Interviewer: We start with a 64-residue minibinder against a head completion/stabilization protein from Gammaproteobacteria.

The target sequence is: MQFVGNKDEEYASVLPKTDIYPELAISEFQRVFHFLSDETEAGILHNATVARVTVNRELMETITPFKTLDALSMERFGETQTGTLLYKQAVFSLAANAIINNQLSMNATKEAADRQEAIQAKADHALVQYRRAIDLLLNGKETYFFAVV

The starting binder is: SELEEIAKKYKEKMYAVYGEDEKVFILMKEMIEETLRVDPNATIIIEYKNKKGNPSLRVIIERG

Co-folded model of the target and the binder:
Amino acid sequence: MQFVGNKDEEYASVLPKTDIYPELAISEFQRVFHFLSDETEAGILHNATVARVTVNRELMETITPFKTLDALSMERFGETQTGTLLYKQAVFSLAANAIINNQLSMNATKEAADRQEAIQAKADHALVQYRRAIDLLLNGKETYFFAVV
Amino acid sequence: SELEEIAKKYKEKMYAVYGEDEKVFILMKEMIEETLRVDPNATIIIEYKNKKGNPSLRVIIERG
């Protein structure tokens, strides 16, 4: 099942694979963040491109000894698929956060106050997903530990 | 439990402001206040590090 209305089809754009990082398909973003179906292909591509720059810079120091994301993933998780999944989650969640925050700034009306709160919660959740994925890639574990004893 | 719900809520809130020390400290204060309203005898142990932009956080809430 695709998007409703004029966004019924999957977008074909990709961010190309590099020697270090995997290809990022915009169609994967669409499936994960279905609630952003009104955003254009160009808008998603732009925000994913900016998010990838940010994520790649955050990972650069940590990846350098391993040369590739796949090698880092094998060391920390015992398989390459986990690192790819976390990387895609980091880039797409950060891109989604940016798209949502732009929508919030464009739609600030009093009539929409409850809607604004729900949308803000989705932005916060995307940011959390991005940070947790980055934390796992950088450290091999989540470094925010909370316990009740 | 209410304390476990507080811990889960604030873990998410603190990830949302990851690396922003002043915002993390504000949330620490709020978490402490909310925790002590639920359990006035609780012990709250917090360790926060942010070395070269790589933060880590450990929160232990001990029931009173």
């Amino acid at each position: 099942m695709q998007f409703v209305g004029n966004k019924d089809e999957e977008y074909a754009s990709v961010l190309p694979k590099t020697d270090i990082y995997p290809e990022l398909a915009i169609s994967e973003f669409q499936r994960v963040f279905h609630f952003l179906s009104d955003e254009t292909e160009a808008g998603i591509l732009h925000n994913a491109t900016v998010a990838r720059v940010t994520v790649n810079r955050e990972l650069m120091e940590t990846i350098t000894p391993f040369k590739t994301l796949d090698a880092l993933s094998m060391e920390r998780f015992g398989e390459t698929q986990t690192g790819t999944l976390l990387y895609k989650q980091a880039v797409f969640s950060l891109a989604a956060n940016a798209i949502i925050n732009n929508q919030l700034s464009m739609n600030a009306t009093k009539e929409a106050a409850d809607r604004q709160e729900a949308i803000q919660a989705k932005a916060d959740h995307a940011l959390v997903q991005y940070r947790r994925a980055i934390d796992l890639l950088l450290n091999g574990k989540e470094t925010y530990f909370f316990a009740v004893v | 439990s209410e304390l476990e719900e507080i811990a889960k809520k604030y873990k998410e809130k603190m990830y949302a402001v990851y690396g922003e020390d002043e915002k993390v400290f504000i949330l620490m204060k709020e978490m402490i206040e909310e925790t002590l309203r639920v359990d006035p005898n609780a012990t709250i142990i917090i360790e926060y590090k942010n070395k070269k932009g790589n933060p880590s956080l450990r929160v232990i809430i001990e029931r009173g």

How does it sit?

Designer: Every structure and outcome here is predicted by computation, and none is measured. The binder's second strand pairs with the target's terminal strand, with backbone hydrogen bonds running from binder Leu57, Val59, Ile61 and Arg63 to target Thr143, Phe145, Ala147 and Val149. The binder's first helix covers target Tyr144, Phe146 and Val148, and its Tyr15 reaches a target helix around Arg131 and Asp135. Throughout, residues numbered above 100 are the target's, and the rest are the binder's.

Interviewer: Each step modifies the best design so far, the template. What does Y15R, in the first helix, do?

Designer: Predicted affinity is far lower. Tyr15 lies against Val128, Arg131, Arg132 and Tyr144 and hydrogen-bonds to Asp135, whereas the arginine variant has no reliable placement. Losing the ring probably hurts, as may adding positive charge beside two target arginines.

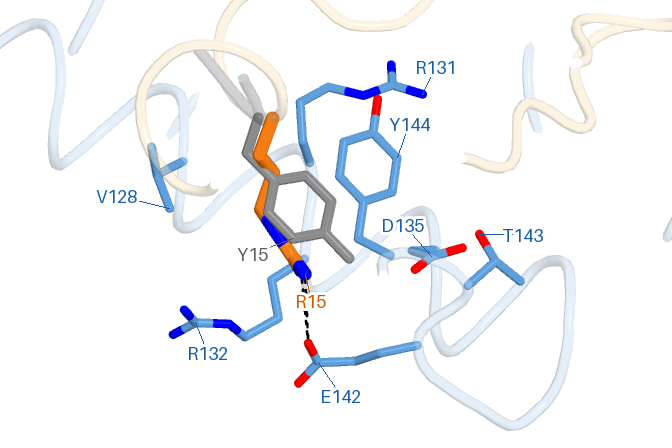
Y15R near target Val128, Arg131, Arg132, Asp135 and Tyr144, with the old side chain gray, the new one orange and target residues blue. The close-ups each come from a single predicted structure, whose polar contacts are dashed; only those that persist from model to model count as bonds in the text.

Interviewer: And Y48I, in the first strand?

Designer: That is a predicted loss. Tyr48 only grazes Tyr144, yet with isoleucine the binder's position becomes uncertain. So faint a contact hardly explains this, though the ring may support the binder's own fold.

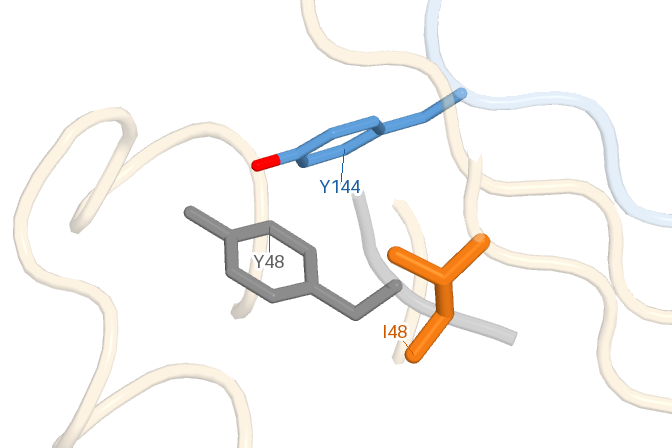
Y48I beside target Tyr144.

Interviewer: What about A7L+E62Y, in the first helix and second strand?

Designer: Together they bring a large predicted loss. In the template, Ala7 rests on Phe146 and Glu62 on Val149, while the variant finds no convincing fit. Leucine may crowd a space suited to alanine, but neither substitution can be blamed individually.

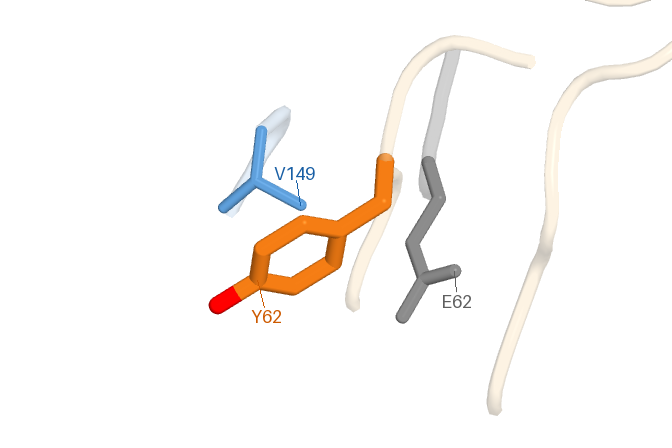
E62Y near target Val149, with the variant overlaid on the template's pose.

Interviewer: How does Y15D+L57K fare?

Designer: Predicted affinity is much lower, and the arrangement of the complex is unclear. The pair removes both the Tyr15 ring and the Leu57 side chain, which nestles against Tyr144 and Phe146. Charged groups are plausibly costly to bury there, although their separate effects are unknown.

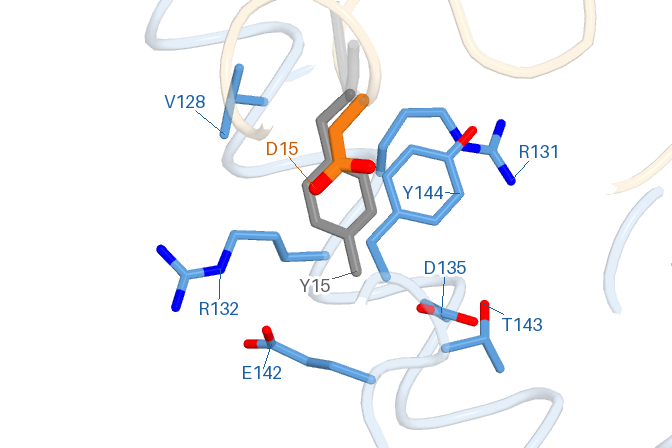
Y15D overlaid on the template's pose, near target Val128, Arg131, Arg132, Asp135 and Tyr144.

Interviewer: What happens with A16I, near the end of the first helix?

Designer: The predicted loss is large. Ala16 just brushes Leu127 and Val128, and the isoleucine variant cannot be placed with confidence. Isoleucine branches right next to the backbone, which may suit neither the helix nor the available space. The starting design remains the template.

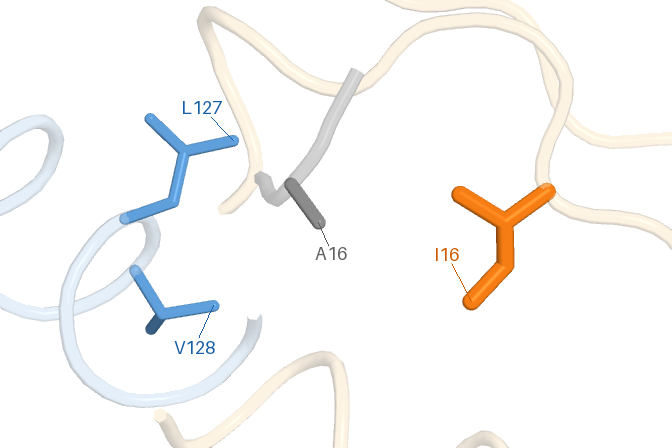
A16I overlaid on the template's pose, beside target Leu127 and Val128.

Interviewer: And Y18R, in the loop after that helix?

Designer: Predicted affinity is higher, so this becomes the template. Tyr18 leans on Arg131 and Tyr144. Arg18 keeps the Tyr144 contact, forms a salt bridge with Asp135 and hydrogen-bonds to Thr143. Elsewhere, Ala16 gains a backbone hydrogen bond to Arg131, and Ser56 meets Thr143. Arginine seems to suit this spot because its long stem can lie along a ring while its charged tip reaches polar partners.

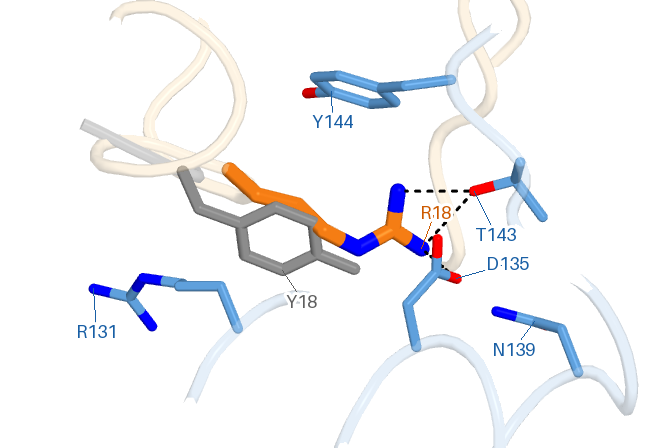
Y18R among target Arg131, Asp135, Asn139, Thr143 and Tyr144.

Interviewer: What does I61V do in the second strand?

Designer: Predicted affinity is about the same, and the template keeps Ile61. Valine preserves the backbone hydrogen bonds to Ala147 and Val149 and adds contact with Val148. Both residues favor strands, so either can presumably support the pairing.

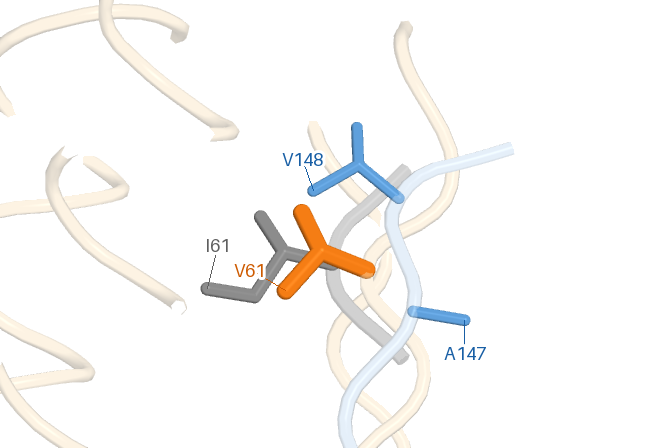
I61V beside target Ala147 and Val148.

Interviewer: And V59M, along the same strand?

Designer: It gives a large predicted loss. Val59 pairs through its backbone with Phe145 and Ala147 and sets its side chain against Phe146. With methionine, no dependable binding mode emerges. A longer, more flexible chain may fit poorly in the middle of the paired strands.

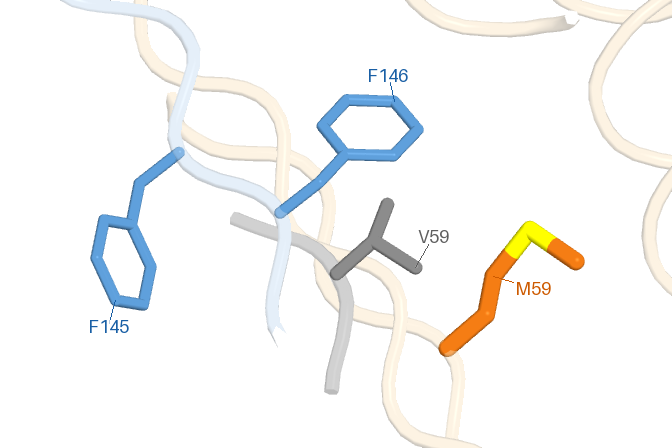
V59M overlaid on the template's pose, next to target Phe145 and Phe146.

Interviewer: What comes of F25K+R58S, in the second helix and second strand?

Designer: A predicted gain, and both substitutions enter the template. Neither residue at position 25 has a consistent target contact, and Ser58 only skims the Phe145 that Arg58 lies against. Arg18 picks up contact with Arg131 but loses its hydrogen bond to Thr143, while Ser56 lets go of Thr143 and Ile60 of Phe145. These contacts do not explain the gain, and neither substitution can be credited alone.

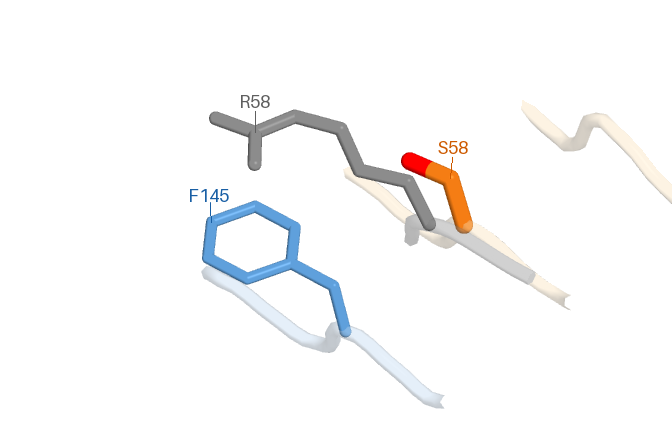
R58S beside target Phe145.

Interviewer: How about K11L, in the first helix?

Designer: Predicted affinity is essentially unchanged, so Lys11 stays. Lysine makes a salt bridge with Glu142 and touches Phe146. Leucine gives up the bridge but touches both Tyr144 and Phe146, which may be a roughly even trade.

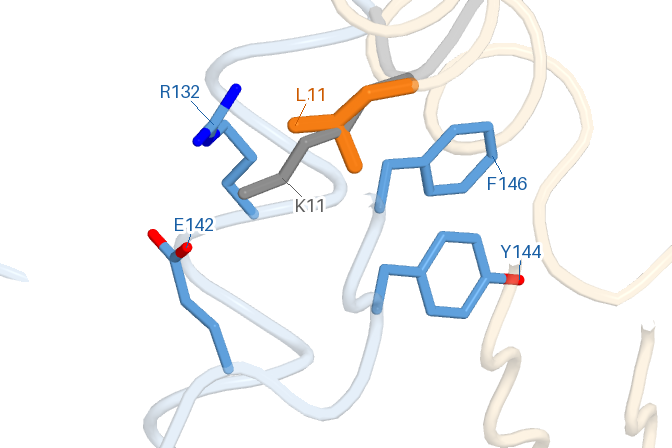
K11L among target Arg132, Glu142, Tyr144 and Phe146.

Interviewer: And M14I, one turn along?

Designer: Here predicted affinity is lower. Met14 spans Tyr144 and Phe146, while isoleucine reaches only Tyr144. Arg18 regains its hydrogen bond to Thr143, but that apparently cannot make up for a shorter, branched side chain that misses one ring.

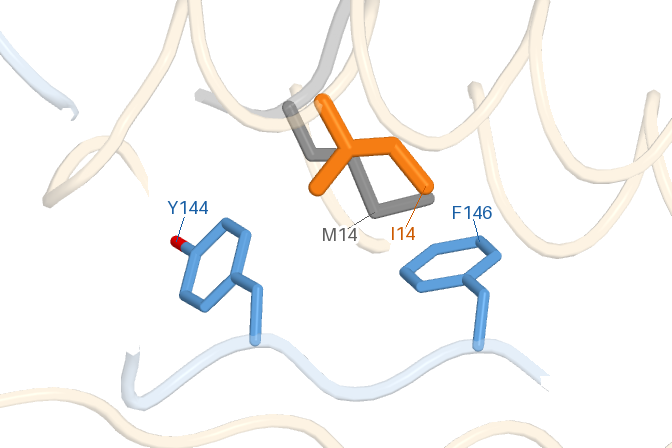
M14I next to target Tyr144 and Phe146.

Interviewer: What does K11M give?

Designer: A predicted loss. Like leucine, methionine contacts Tyr144 and Phe146 and forfeits the Glu142 salt bridge, though here Arg18 also recovers its bond to Thr143. The lost charge pair may contribute, but the contacts do not show why methionine fares worse than leucine.

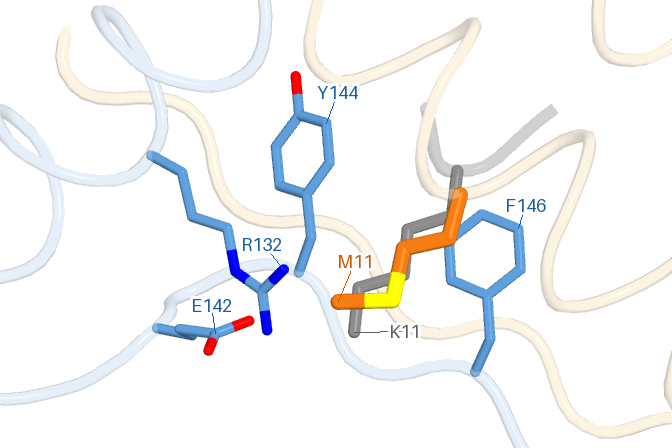
K11M among target Arg132, Glu142, Tyr144 and Phe146.

Interviewer: And Y48M, back in the first strand?

Designer: Predicted affinity is lower than the template's. The light touch on Tyr144 disappears, while the bond from Arg18 to Thr143 returns. Since isoleucine and methionine both fall short, the tyrosine may have a structural role that hydrophobic character alone cannot fill.

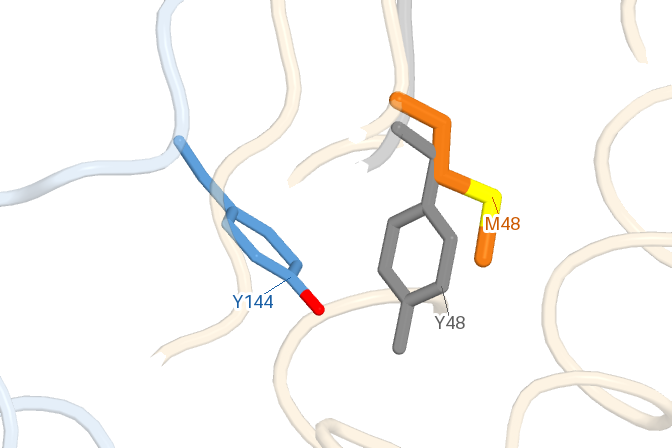
Y48M beside target Tyr144.

Interviewer: How does M14F compare?

Designer: This step is a predicted gain, and Phe14 is carried forward. It spans Tyr144 and Phe146 as methionine does, and neighboring Tyr15 gains a hydrogen bond to Glu142. A rigid, flat ring probably fits those two aromatic side chains more closely than a flexible chain, while offering the reach that isoleucine lacks.

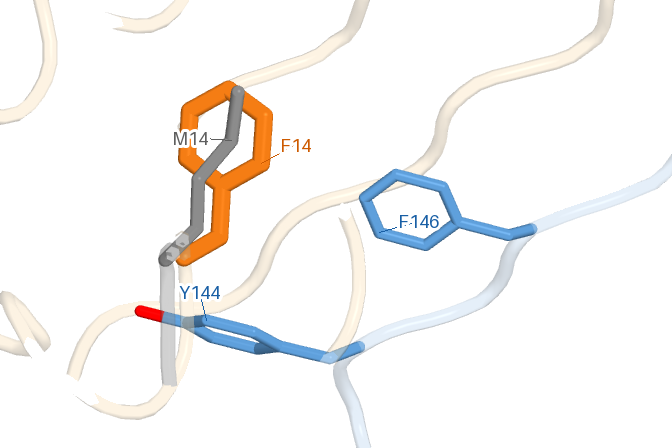
M14F next to target Tyr144 and Phe146.

Interviewer: What about A16L?

Designer: Predicted affinity is higher, and Leu16 joins the template. It keeps the backbone hydrogen bond to Arg131 and extends onto Asp124, Leu127 and Val128. Tyr15 gains contact with Val128 and a backbone hydrogen bond to Arg131, and Arg18 bonds to Thr143 again. In exchange, Arg131 loses its contact with Arg18 and its salt bridge with Glu20, and Asn54 leaves Leu138. Better coverage of the target helix is the likely benefit. Leucine branches farther from the backbone than isoleucine and suits helices better, although A16I belongs to an earlier template.

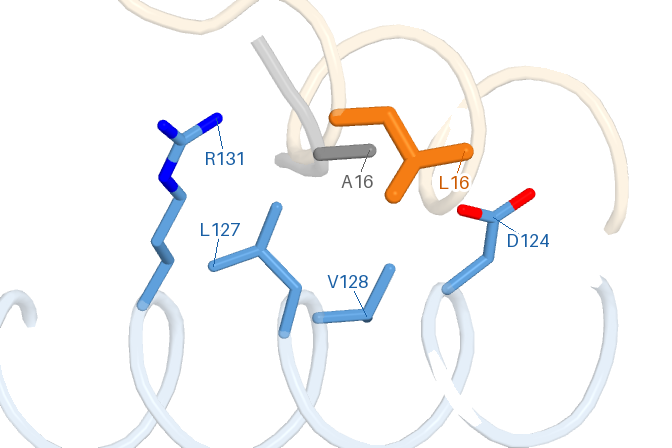
A16L among target Asp124, Leu127, Val128 and Arg131.

Interviewer: And L16F, at that same position?

Designer: The result is a predicted loss. Phenylalanine touches the same three residues and keeps the backbone bond to Arg131, so the contacts offer no explanation. Its ring may simply match this surface less well than leucine does.

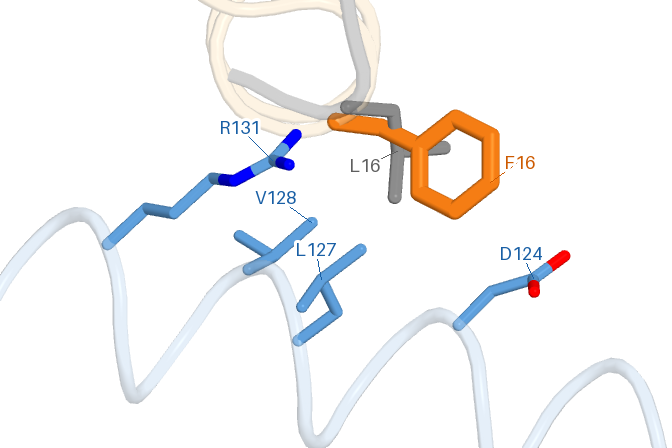
L16F among target Asp124, Leu127, Val128 and Arg131.

Interviewer: What does E12S do, a turn earlier in the helix?

Designer: Predicted affinity is far lower. Glu12 rests against Val128, whereas serine makes only glancing contact with Tyr144, and the binder shifts. Leu16 comes off Leu127, Arg18 no longer lies against Asp135, and Asn54 loses its hydrogen bond to Asn139. The longer glutamate may help hold the two helices in register.

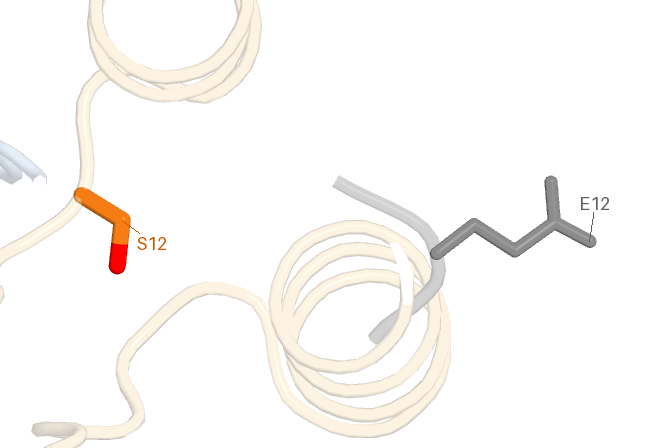
E12S, with the template binder overlaid on the variant's pose and no target residues drawn.

Interviewer: How does K11L fare on the present template?

Designer: This time it is a predicted loss. Lys11 now touches both Tyr144 and Phe146 while bridging to Glu142, so leucine removes the salt bridge without adding a new partner. That may be why a substitution that is neutral in one template is costly in another.

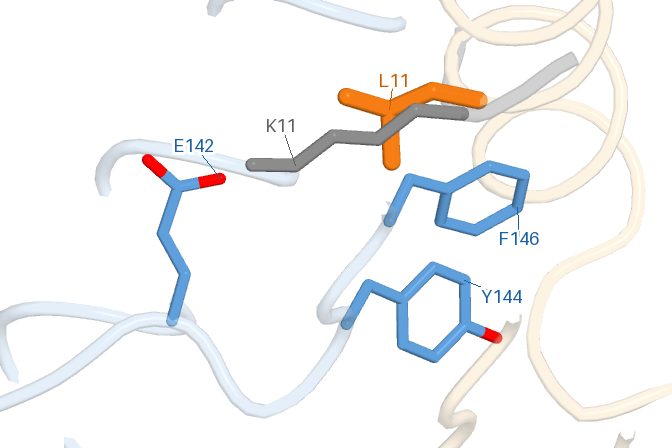
K11L near target Glu142, Tyr144 and Phe146.

Interviewer: And V17W+R18L, where the first helix meets the loop?

Designer: The pair leaves predicted affinity much lower. Val17 brushes Arg131, but tryptophan finds no lasting contact. Leu18 lies against Arg131 and Tyr144 without arginine's salt bridge to Asp135 or hydrogen bond to Thr143. Lys11 also loses Tyr144, Glu12 loses Val128, and Tyr15 loses its bond to Glu142. Removing arginine's polar links is a plausible cause, but tryptophan may contribute too.

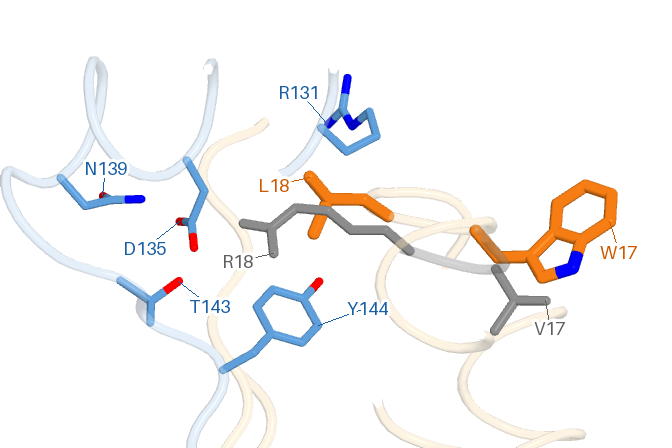
V17W+R18L near target Arg131, Asp135, Asn139, Thr143 and Tyr144.

Interviewer: Which design comes out best overall?

Designer: The one carrying M14F+A16L+Y18R+F25K+R58S. Its predicted affinity is far higher than the starting design's, and its interface is modelled with confidence.

Its sequence is: SELEEIAKKYKEKFYLVRGEDEKVKILMKEMIEETLRVDPNATIIIEYKNKKGNPSLSVIIERG

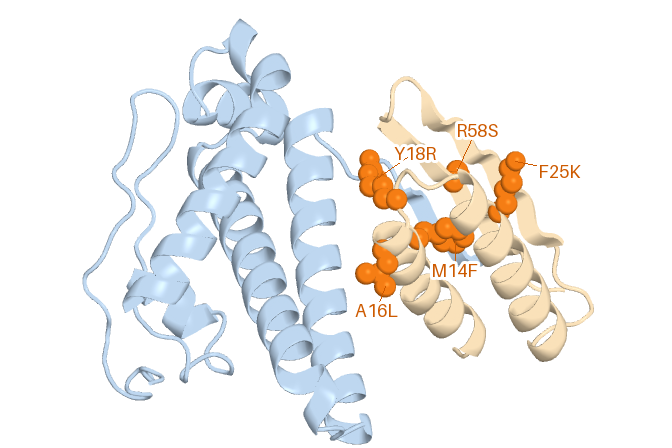
The whole final complex, with the target pale blue, the binder pale orange and side chains that differ from the start as orange spheres.

Interviewer: So what does this target want from a binder?

Designer: The predictions favor a strand that pairs with the target from Thr143 to Val149, using binder positions 57, 59, 61 and 63. Valine is preferred to methionine at 59, while 61 accepts valine or isoleucine. Target Tyr144 and Phe146 are best covered by an aromatic ring at 14, alongside Leu57 and a Lys11 that also reaches Glu142. Facing the target helix, the favored side chains are glutamate at 12, tyrosine at 15, leucine at 16 and arginine at 18 to pair with Asp135. Tyr48 is worth keeping despite its faint contact, and Lys25 and Ser58 are supported only as a pair.

The predictions disfavor charge in place of Tyr15, isoleucine at helical positions 14 and 16, phenylalanine in place of Leu16, and shortening Glu12 to serine. They also go against A7L+E62Y, Y15D+L57K and V17W+R18L. Added hydrophobic bulk appears to help only where its shape fits and the key polar links to Asp135 and Glu142 survive.